The target is a bAvd-like domain-containing protein from Pseudomonadota, and the sequence may be just one domain of it. Its site combines helical surface with a short loop.

Target sequence: MAITSELPIYKVAYDLLDAITDLARNMPRDFKQSIGGKLRDECVEIVTLIFRANCAREKTPHLDALIERLQVAELLLRLSRDKVLISTGQYAKAIALTDKVGKQAGGWRKYAMSPASSGSRP

Starting antibody Fv: VH: EVQLVESGGGLVQPGGSLRLSCAASGFTISSSWMHWVRQAPGKGLEWVASIILSVDYLSYADSVKGRFTISADTSKNTAYLQMNSLRAEDTAVYYCARVFQSDDISDDREAFDYWGQGTLVTVSS VL: DIQMTQSPSSLSASVGDRVTITCRASQSISSYLAWYQQKPGKAPKLLIYSASSLQSGVPSRFSGSRSGTDFTLTISSLQPEDFATYYCQQSFAVPFTFGQGTKVEIK

Modelled complex:
């Protein structure tokens, strides 16, 4: 079992959380606590689910939950762009990070479901 | 050296179609933001369309929505603008441009740092 | 849409003069503003990005500043090669709108 903080998916998810924190801090005051706060909470949950998946024998439930939280984060990012709360460039950079986490989570989920899997993949 | 070379402009009748190409060298468009900007004769600059390949994001100016399609072919490192149902007001020099790109979310250098020399599109009967 | 109001539309100045061009955004764009120079028959050239940062290779006589939604391009000592049209452009949100331009003519 690998240390969670050394997993590639953890590093990207941490970068996502860091980026979201910067985005939320710069949102207009009325949206920092609402959309900004929700975005941050979703990204903290994503990091938490990576840790749970790394420690669990049955990884698939945590990876499925992680993928769902990513979809919620992406929705909130699109909403933030549409309401002009963040720049188009900030949106594109954050979505690229969610895509990287998603691809690694999907690959990990596929590996964890294979007959030959023996533990943490990333 | 970063270079952008547009091609495909020319004279076309109203209602016609053209496809513009923007061949890129010195960087990879697959991880880049590519834009089309046009300038009617004697007029200012007007943003037309953008493609951000890394996230499959496309956007268009209202004046061209439904008529123009931006796309890219990463194997040729080339962006395209398909222009259909052309109108006289589409007459312009069409530039392709690149946005400066950084991995840093806090980097706000989102400016068109390289431009092609442009290709003229003339729509007249 | 975010509108960019640029002024003046044209000006005449002598070599050595200090020239100031202004641009106002219709809403907050943070520092997501660029300035371009365009000479006749040529593509635009980036001068200033992020409101105040000088692009590599651009002479230090060019500078940019921001006060809220008001942005300024300054040429501290106008040179003969600075005869051109200047555009501001917001890069915060699509559509990425440009100001209408300022033509700088040398007396």
């Amino acid at each position: 079992m690998a240390i969670t903080s050394e997993l590639p998916i953890y590093k990207v998810a941490y970068d996502l959380l860091d980026a979201i924190t910067d985005l939320a801090r710069n949102m207009p005051r009325d949206f920092k606590q609402s959309i900004g706060g929700k975005l941050r909470d979703e990204c903290v949950e994503i990091v938490t689910l990576i840790f749970r998946a790394n420690c669990a024998r049955e990884k698939t439930p945590h990876l499925d939950a992680l993928i769902e939280r990513l979809q919620v984060a992406e929705l909130l990012l699109r909403l933030s762009r549409d309401k002009v709360l963040i720049s188009t460039g900030q949106y594109a950079k954050a979505i690229a990070l969610t895509d990287k986490v998603g691809k690694q989570a999907g690959g990990w989920r596929k590996y964890a479901m294979s007959p030959a899997s023996s533990g943490s993949r990333p | 050296e970063v270079q952008l070379v547009e091609s495909g402009g020319g004279l076309v009748q109203p209602g016609g179609s053209l496809r513009l190409s923007c061949a890129a060298s010195g960087f990879t468009i697959s991880s880049s933001w590519m834009h089309w900007v046009r300038q009617a004769p004697g007029k200012g600059l007007e943003w037309v369309a953008s493609i951000i390949l890394s996230v499959d994001y496309l956007s268009y100016a209202d004046s061209v929505k439904g008529r123009f399609t931006i796309s890219a072919d990463t194997s040729k490192n080339t962006a395209y603008l398909q222009m259909n149902s052309l109108r006289a007001e589409d007459t312009a020099v069409y530039y392709c441009a690149r946005v400066f790109q950084s991995d840093d979310i806090s980097d706000d250098r989102e400016a068109f740092d390289y431009w092609g020399q442009g290709t003229l599109v003339t729509v007249s009967s | 849409d975010i509108q960019m109001t640029q002024s003046p539309s044209s000006l005449s100045a002598s070599v050595g003069d200090r020239v100031t061009i202004t641009c106002r955004a219709s809403q907050s764009i943070s520092s997501y503003l660029a300035w371009y120079q365009q000479k006749p028959g040529k593509a635009p050239k980036l001068l200033i990005y992020s409101a105040s940062s000088l692009q590599s290779g651009v002479p230090s006589r060019f500078s940019g500043s921001r006060s809220g939604t008001d942005f300024t391009l300054t040429i501290s000592s106008l040179q003969p090669e600075d005869f051109a049209t200047y555009y501001c452009q917001q890069s915060f949100a699509v559509p990425f709108t440009f100001g209408q331009g300022t033509k700088v003519e040398i007396k």

Heavy-chain residues are marked H:, light-chain residues L:, and target residues have no prefix, with sequential numbering along each chain. All structures and binding outcomes here come from computation, and none from measurement. Each mutant is compared with the reference, the best design so far.

## Two isoleucines

What follows from I to L at position H:52 and I to S at H:105? Predicted binding is reduced. H:L52 still touches A92. In CDR-H3, H:I105 lay against A19, Q90, K93 and A94, whereas serine keeps only A19 and hydrogen-bonds to D18 and D22. The polar bonds may not repay the lost packing.

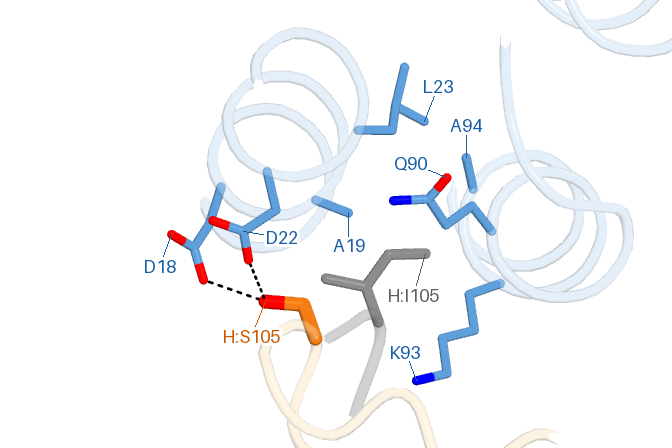
I to S at H:105 near A19, D22 and K93, with the old side chain gray, the new orange and the target blue. Each close-up shows one of several predicted models, with close polar atoms joined by dashes; the text goes by what most predictions agree on, which may be fewer bonds.

## Neighbors in CDR-H3

What about D to A at H:104, I to A at H:105 and S to E at H:106? The predicted effect is negative. H:A104 retains the backbone hydrogen bond to K93, but H:A105 only grazes the target, and H:E106 puts a negative charge beside D22. Lost packing and repulsion are both plausible causes.

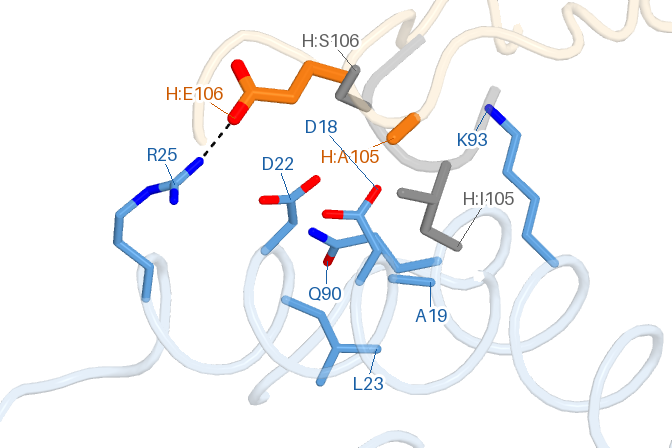
I to A at H:105 and S to E at H:106, with A19, D22 and K93.

## A tyrosine at H:105

How does I to Y at H:105 fare alone? It reduces predicted binding. The ring reaches D15 and L97 but gives up Q90 and A94, and H:D104 loses its bond to K93. Tyrosine probably fits this patch less well.

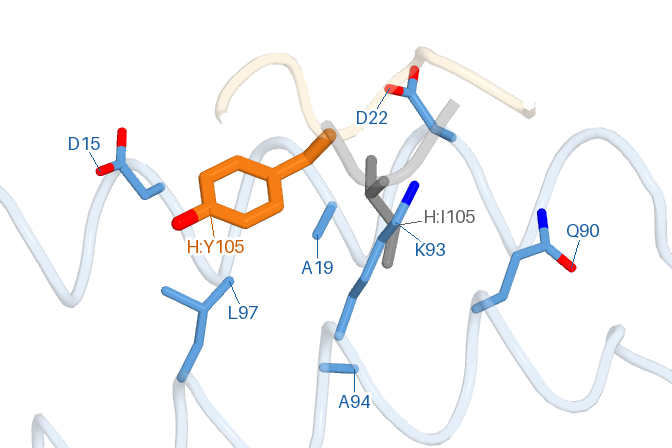
I to Y at H:105, with D15, A19, K93 and L97.

## The base of CDR-H3

Does F to E at H:100 matter? Yes: predicted binding is improved, and this mutant becomes the reference. Neither residue touches the target steadily, and H:E110 stops packing against G89, so the contacts do not explain the gain.

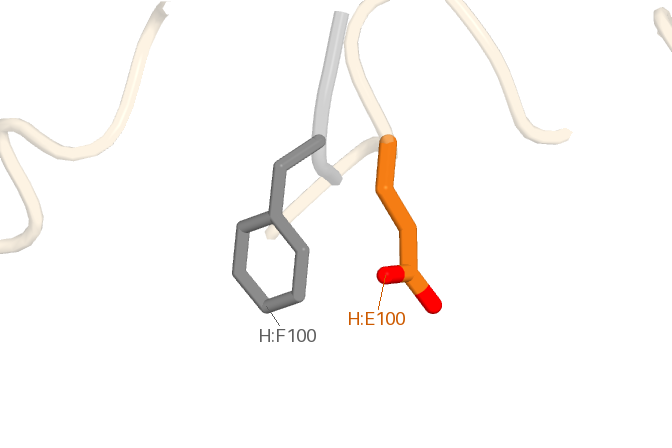
F to E at H:100, with no target residue near enough to draw.

## Charges in CDR-H3

What do S to R at H:106 and E to D at H:110 do? Their predicted effect is positive, and both are carried forward. Where serine brushed D22, arginine forms salt bridges with D18 and D22. The shorter H:D110 gives up a salt bridge to K93. Matching the acidic patch may outweigh that loss, though neither mutation is tested alone.

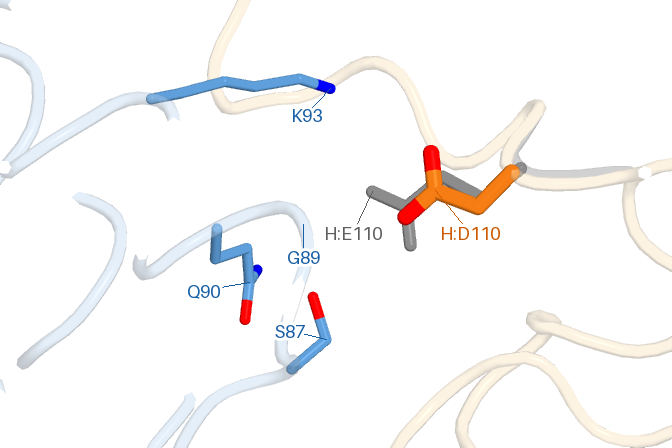
E to D at H:110, with S87, G89 and K93.

## A tyrosine in CDR-H2

And I to Y at H:52? Predicted binding is sharply reduced. Tyrosine still meets A92, but H:W33 shifts from G89 to T88 and L:F92 loses a hydrogen bond to T88. The bulky ring seems to unsettle the surrounding fit.

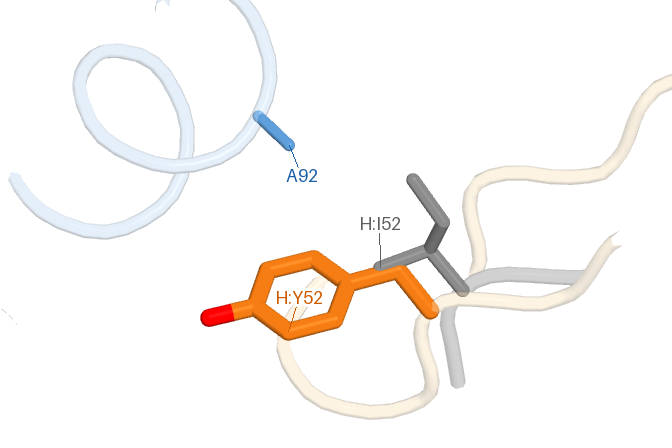
I to Y at H:52, beside A92.

## Across two heavy-chain loops

What comes of V to I at H:55, Q to L at H:101 and A to H at H:111? Predicted binding is improved, giving a new reference. H:I55 adds Y91 to valine's contacts with A92, I95 and A96. H:L101 rests on K93, which glutamine did not steadily reach, while H:111 still makes no lasting contact. At T88, L:V94 gains contacts as L:F92 and L:F96 lose some. Fuller nonpolar packing may explain the shared gain.

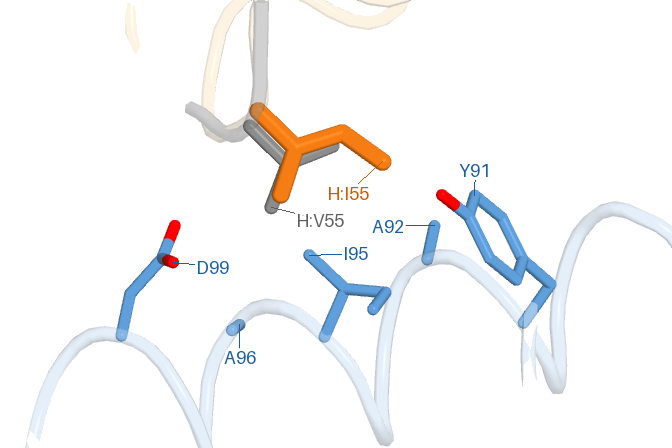
V to I at H:55, with Y91, A92, I95 and A96.

## Lysine and tyrosine

How about I to K at H:55 with D to Y at H:107? The predicted effect is strongly negative, and no reliable pose emerges. Lysine brings charge to a position facing nonpolar residues, and H:D107 had bonded to K93 through its backbone. Either mutation could be responsible.

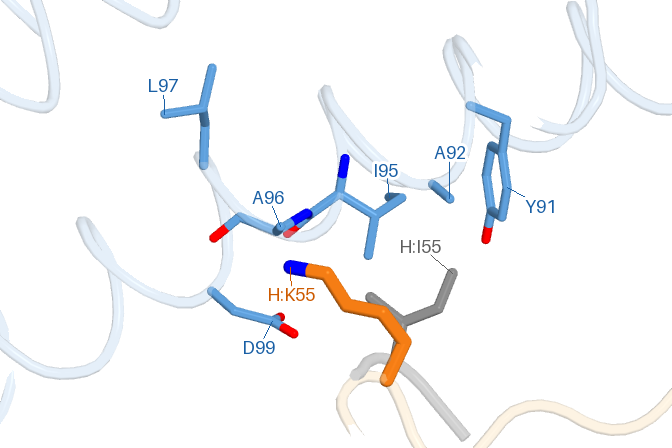
I to K at H:55, overlaid on the reference pose near Y91, A92 and I95.

## A serine in each chain

What happens with D to S at H:104 and F to S at L:92? Predicted binding is greatly reduced. Backbone bonds to K93 and T88 persist, but the CDR-L3 phenylalanine had covered V84, I86 and S87, and serine does not. Uncovering this largely nonpolar loop is a likely cost.

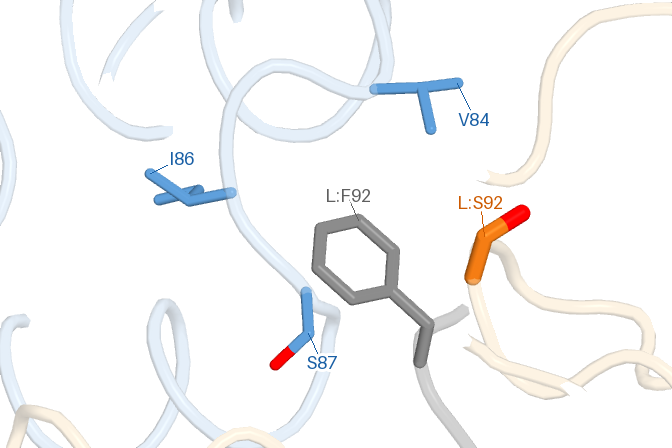
F to S at L:92, with V84, I86 and S87.

## CDR-H1 and CDR-H3

What of W to Y at H:33, I to R at H:105 and D to G at H:110? The predicted effect is heavily negative, with no dependable pose. In the reference, H:W33 covers T88 and G89, H:I105 meets A19, L23 and Q90, and H:D110 makes little contact. Disturbing two packing residues at once may be too much.

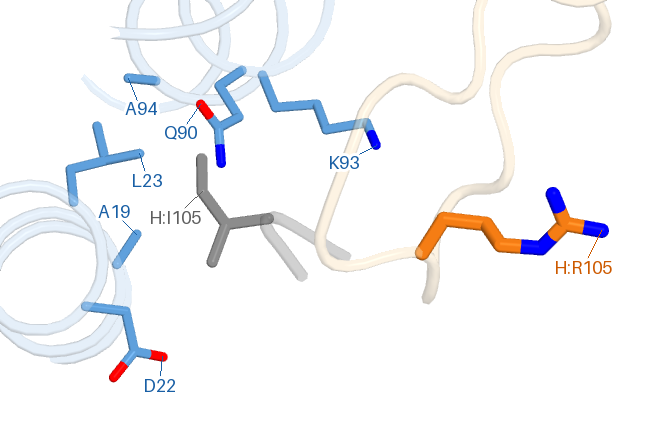
I to R at H:105, overlaid on the reference pose near A19, L23 and Q90.

## Two tyrosines and an aspartate

Where do Y to W at H:57, D to S at H:110 and Y to D at L:32 lead? To much reduced predicted binding. H:W57 keeps T88 but trades R81 for Y91, and H:S110 has no stable contact. L:D32 loses both the packing and the hydrogen bond that tyrosine made with S87, perhaps because it is too short.

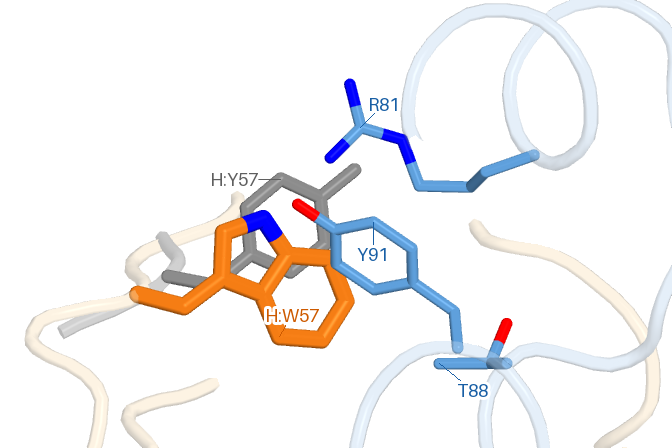
Y to W at H:57, with R81, T88 and Y91.

## Arginine and phenylalanine

How do L to R at H:101 and I to F at H:105 compare? Their predicted effect is strongly negative. H:F105 keeps isoleucine's contacts and adds K93, A94 and L97, but H:R101 leaves K93, possibly repelled by its charge. Wider contact at one position does not ensure a better design.

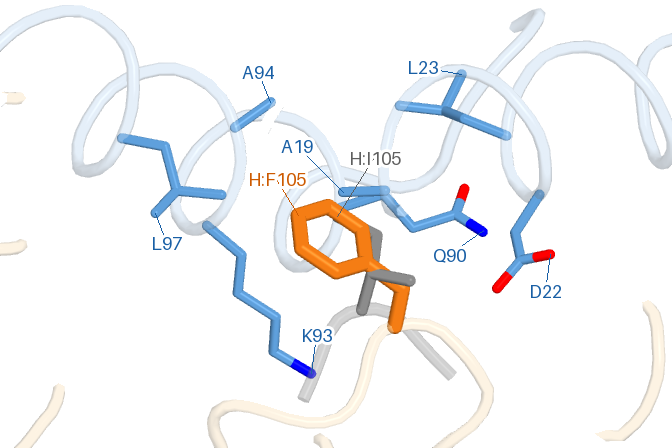
I to F at H:105, with A19, L23, A94 and L97.

## Both CDR3 loops

What results from L to F at H:101, I to P at H:105 and A to G at L:93? Predicted binding is markedly reduced. H:F101 extends from K93 to A92 and A96, and L:93 remains marginal. Proline keeps only A19, and H:D104 loses its bond to K93, suggesting that proline's rigid backbone may distort the loop.

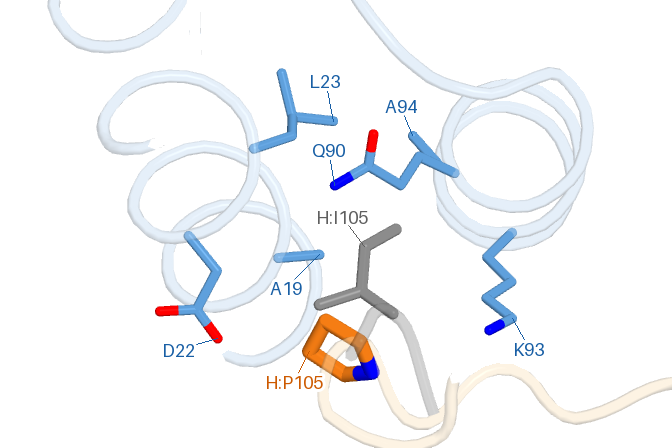
I to P at H:105, with A19, L23 and Q90.

## An isomer and the light chain

And I to L at H:105, Y to Q at L:32 and A to Y at L:93? The predicted effect is very negative. Leucine exchanges Q90 for K93 and A94. L:Q32 bonds to S87 without tyrosine's packing, while L:Y93 gains R81 and V84. The H:I52 contact with A92 and the H:D104 bond to K93 disappear, but no single cause stands out.

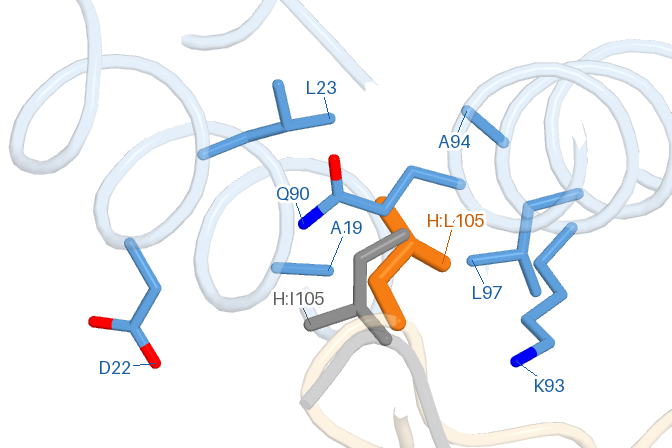
I to L at H:105, with A19, L23, K93 and A94.

## Two aspartates

What does D to S at both H:104 and H:110 do? It reduces predicted binding. H:S110 stays peripheral, and the backbone bonds from H:104 and H:107 to K93 are both lost. The acids may help hold the loop beside this lysine.

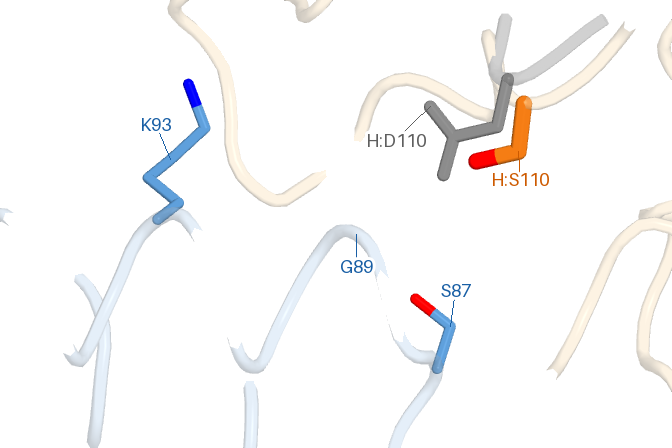
D to S at H:110, with S87, G89 and K93.

## CDR-H2 and CDR-H3

What follows Y to S at H:57, D to I at H:104 and D to S at H:107? Predicted binding is severely reduced, and the pose is uncertain. The ring that lay against R81 and T88 is gone, along with two acids near K93, so the cause cannot be singled out.

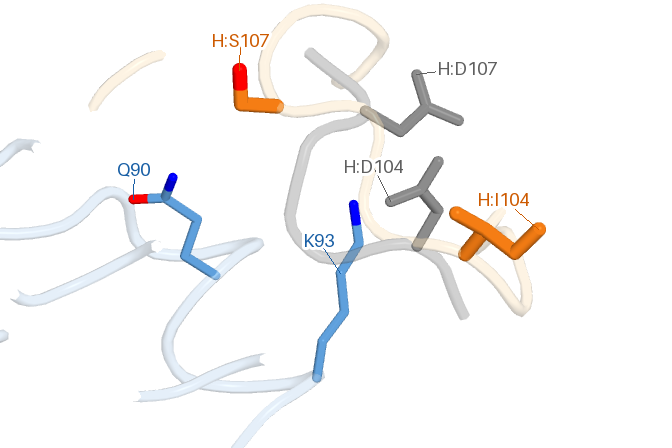
D to I at H:104 and D to S at H:107, overlaid on the reference pose near Q90 and K93.

## What the target wants

The best design carries H:I55, H:E100, H:L101, H:R106, H:D110 and H:H111. Its predicted binding is far better than the start's, and its interface is modelled with confidence.

Final design: VH: EVQLVESGGGLVQPGGSLRLSCAASGFTISSSWMHWVRQAPGKGLEWVASIILSIDYLSYADSVKGRFTISADTSKNTAYLQMNSLRAEDTAVYYCARVELSDDIRDDRDHFDYWGQGTLVTVSS VL: DIQMTQSPSSLSASVGDRVTITCRASQSISSYLAWYQQKPGKAPKLLIYSASSLQSGVPSRFSGSRSGTDFTLTISSLQPEDFATYYCQQSFAVPFTFGQGTKVEIK

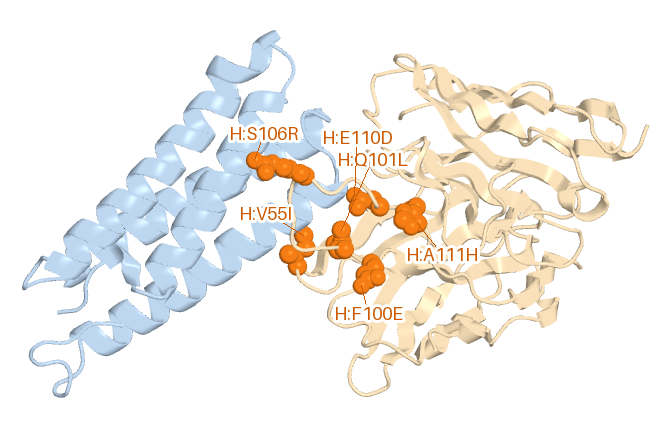
The final complex, with the target pale blue, the binder pale orange and mutated side chains as orange spheres.

The predictions favor aliphatic side chains on the helices: H:I52 at A92, H:I55 across Y91 to A96, H:L101 on K93, and H:I105 at A19, L23 and Q90. They favor aromatics around the loop and its flanks: L:F92 over V84 to S87, L:Y32 at S87, H:W33 at T88 and G89, and H:Y57 at R81 and T88, with L:V94 also holding T88.

For charge, they favor H:R106 opposite D22, despite nearby R25, and keeping H:D104 and H:D107, whose backbones bond to K93. H:E100 helps for reasons the contacts do not reveal.

The clearest thing to avoid is tyrosine at H:52 or H:105, each unfavorable alone. Combined mutations also argue, less directly, against other replacements of H:I105, an acid at H:106, positive charge at H:55 or H:101, and shrinking the contacting aromatics.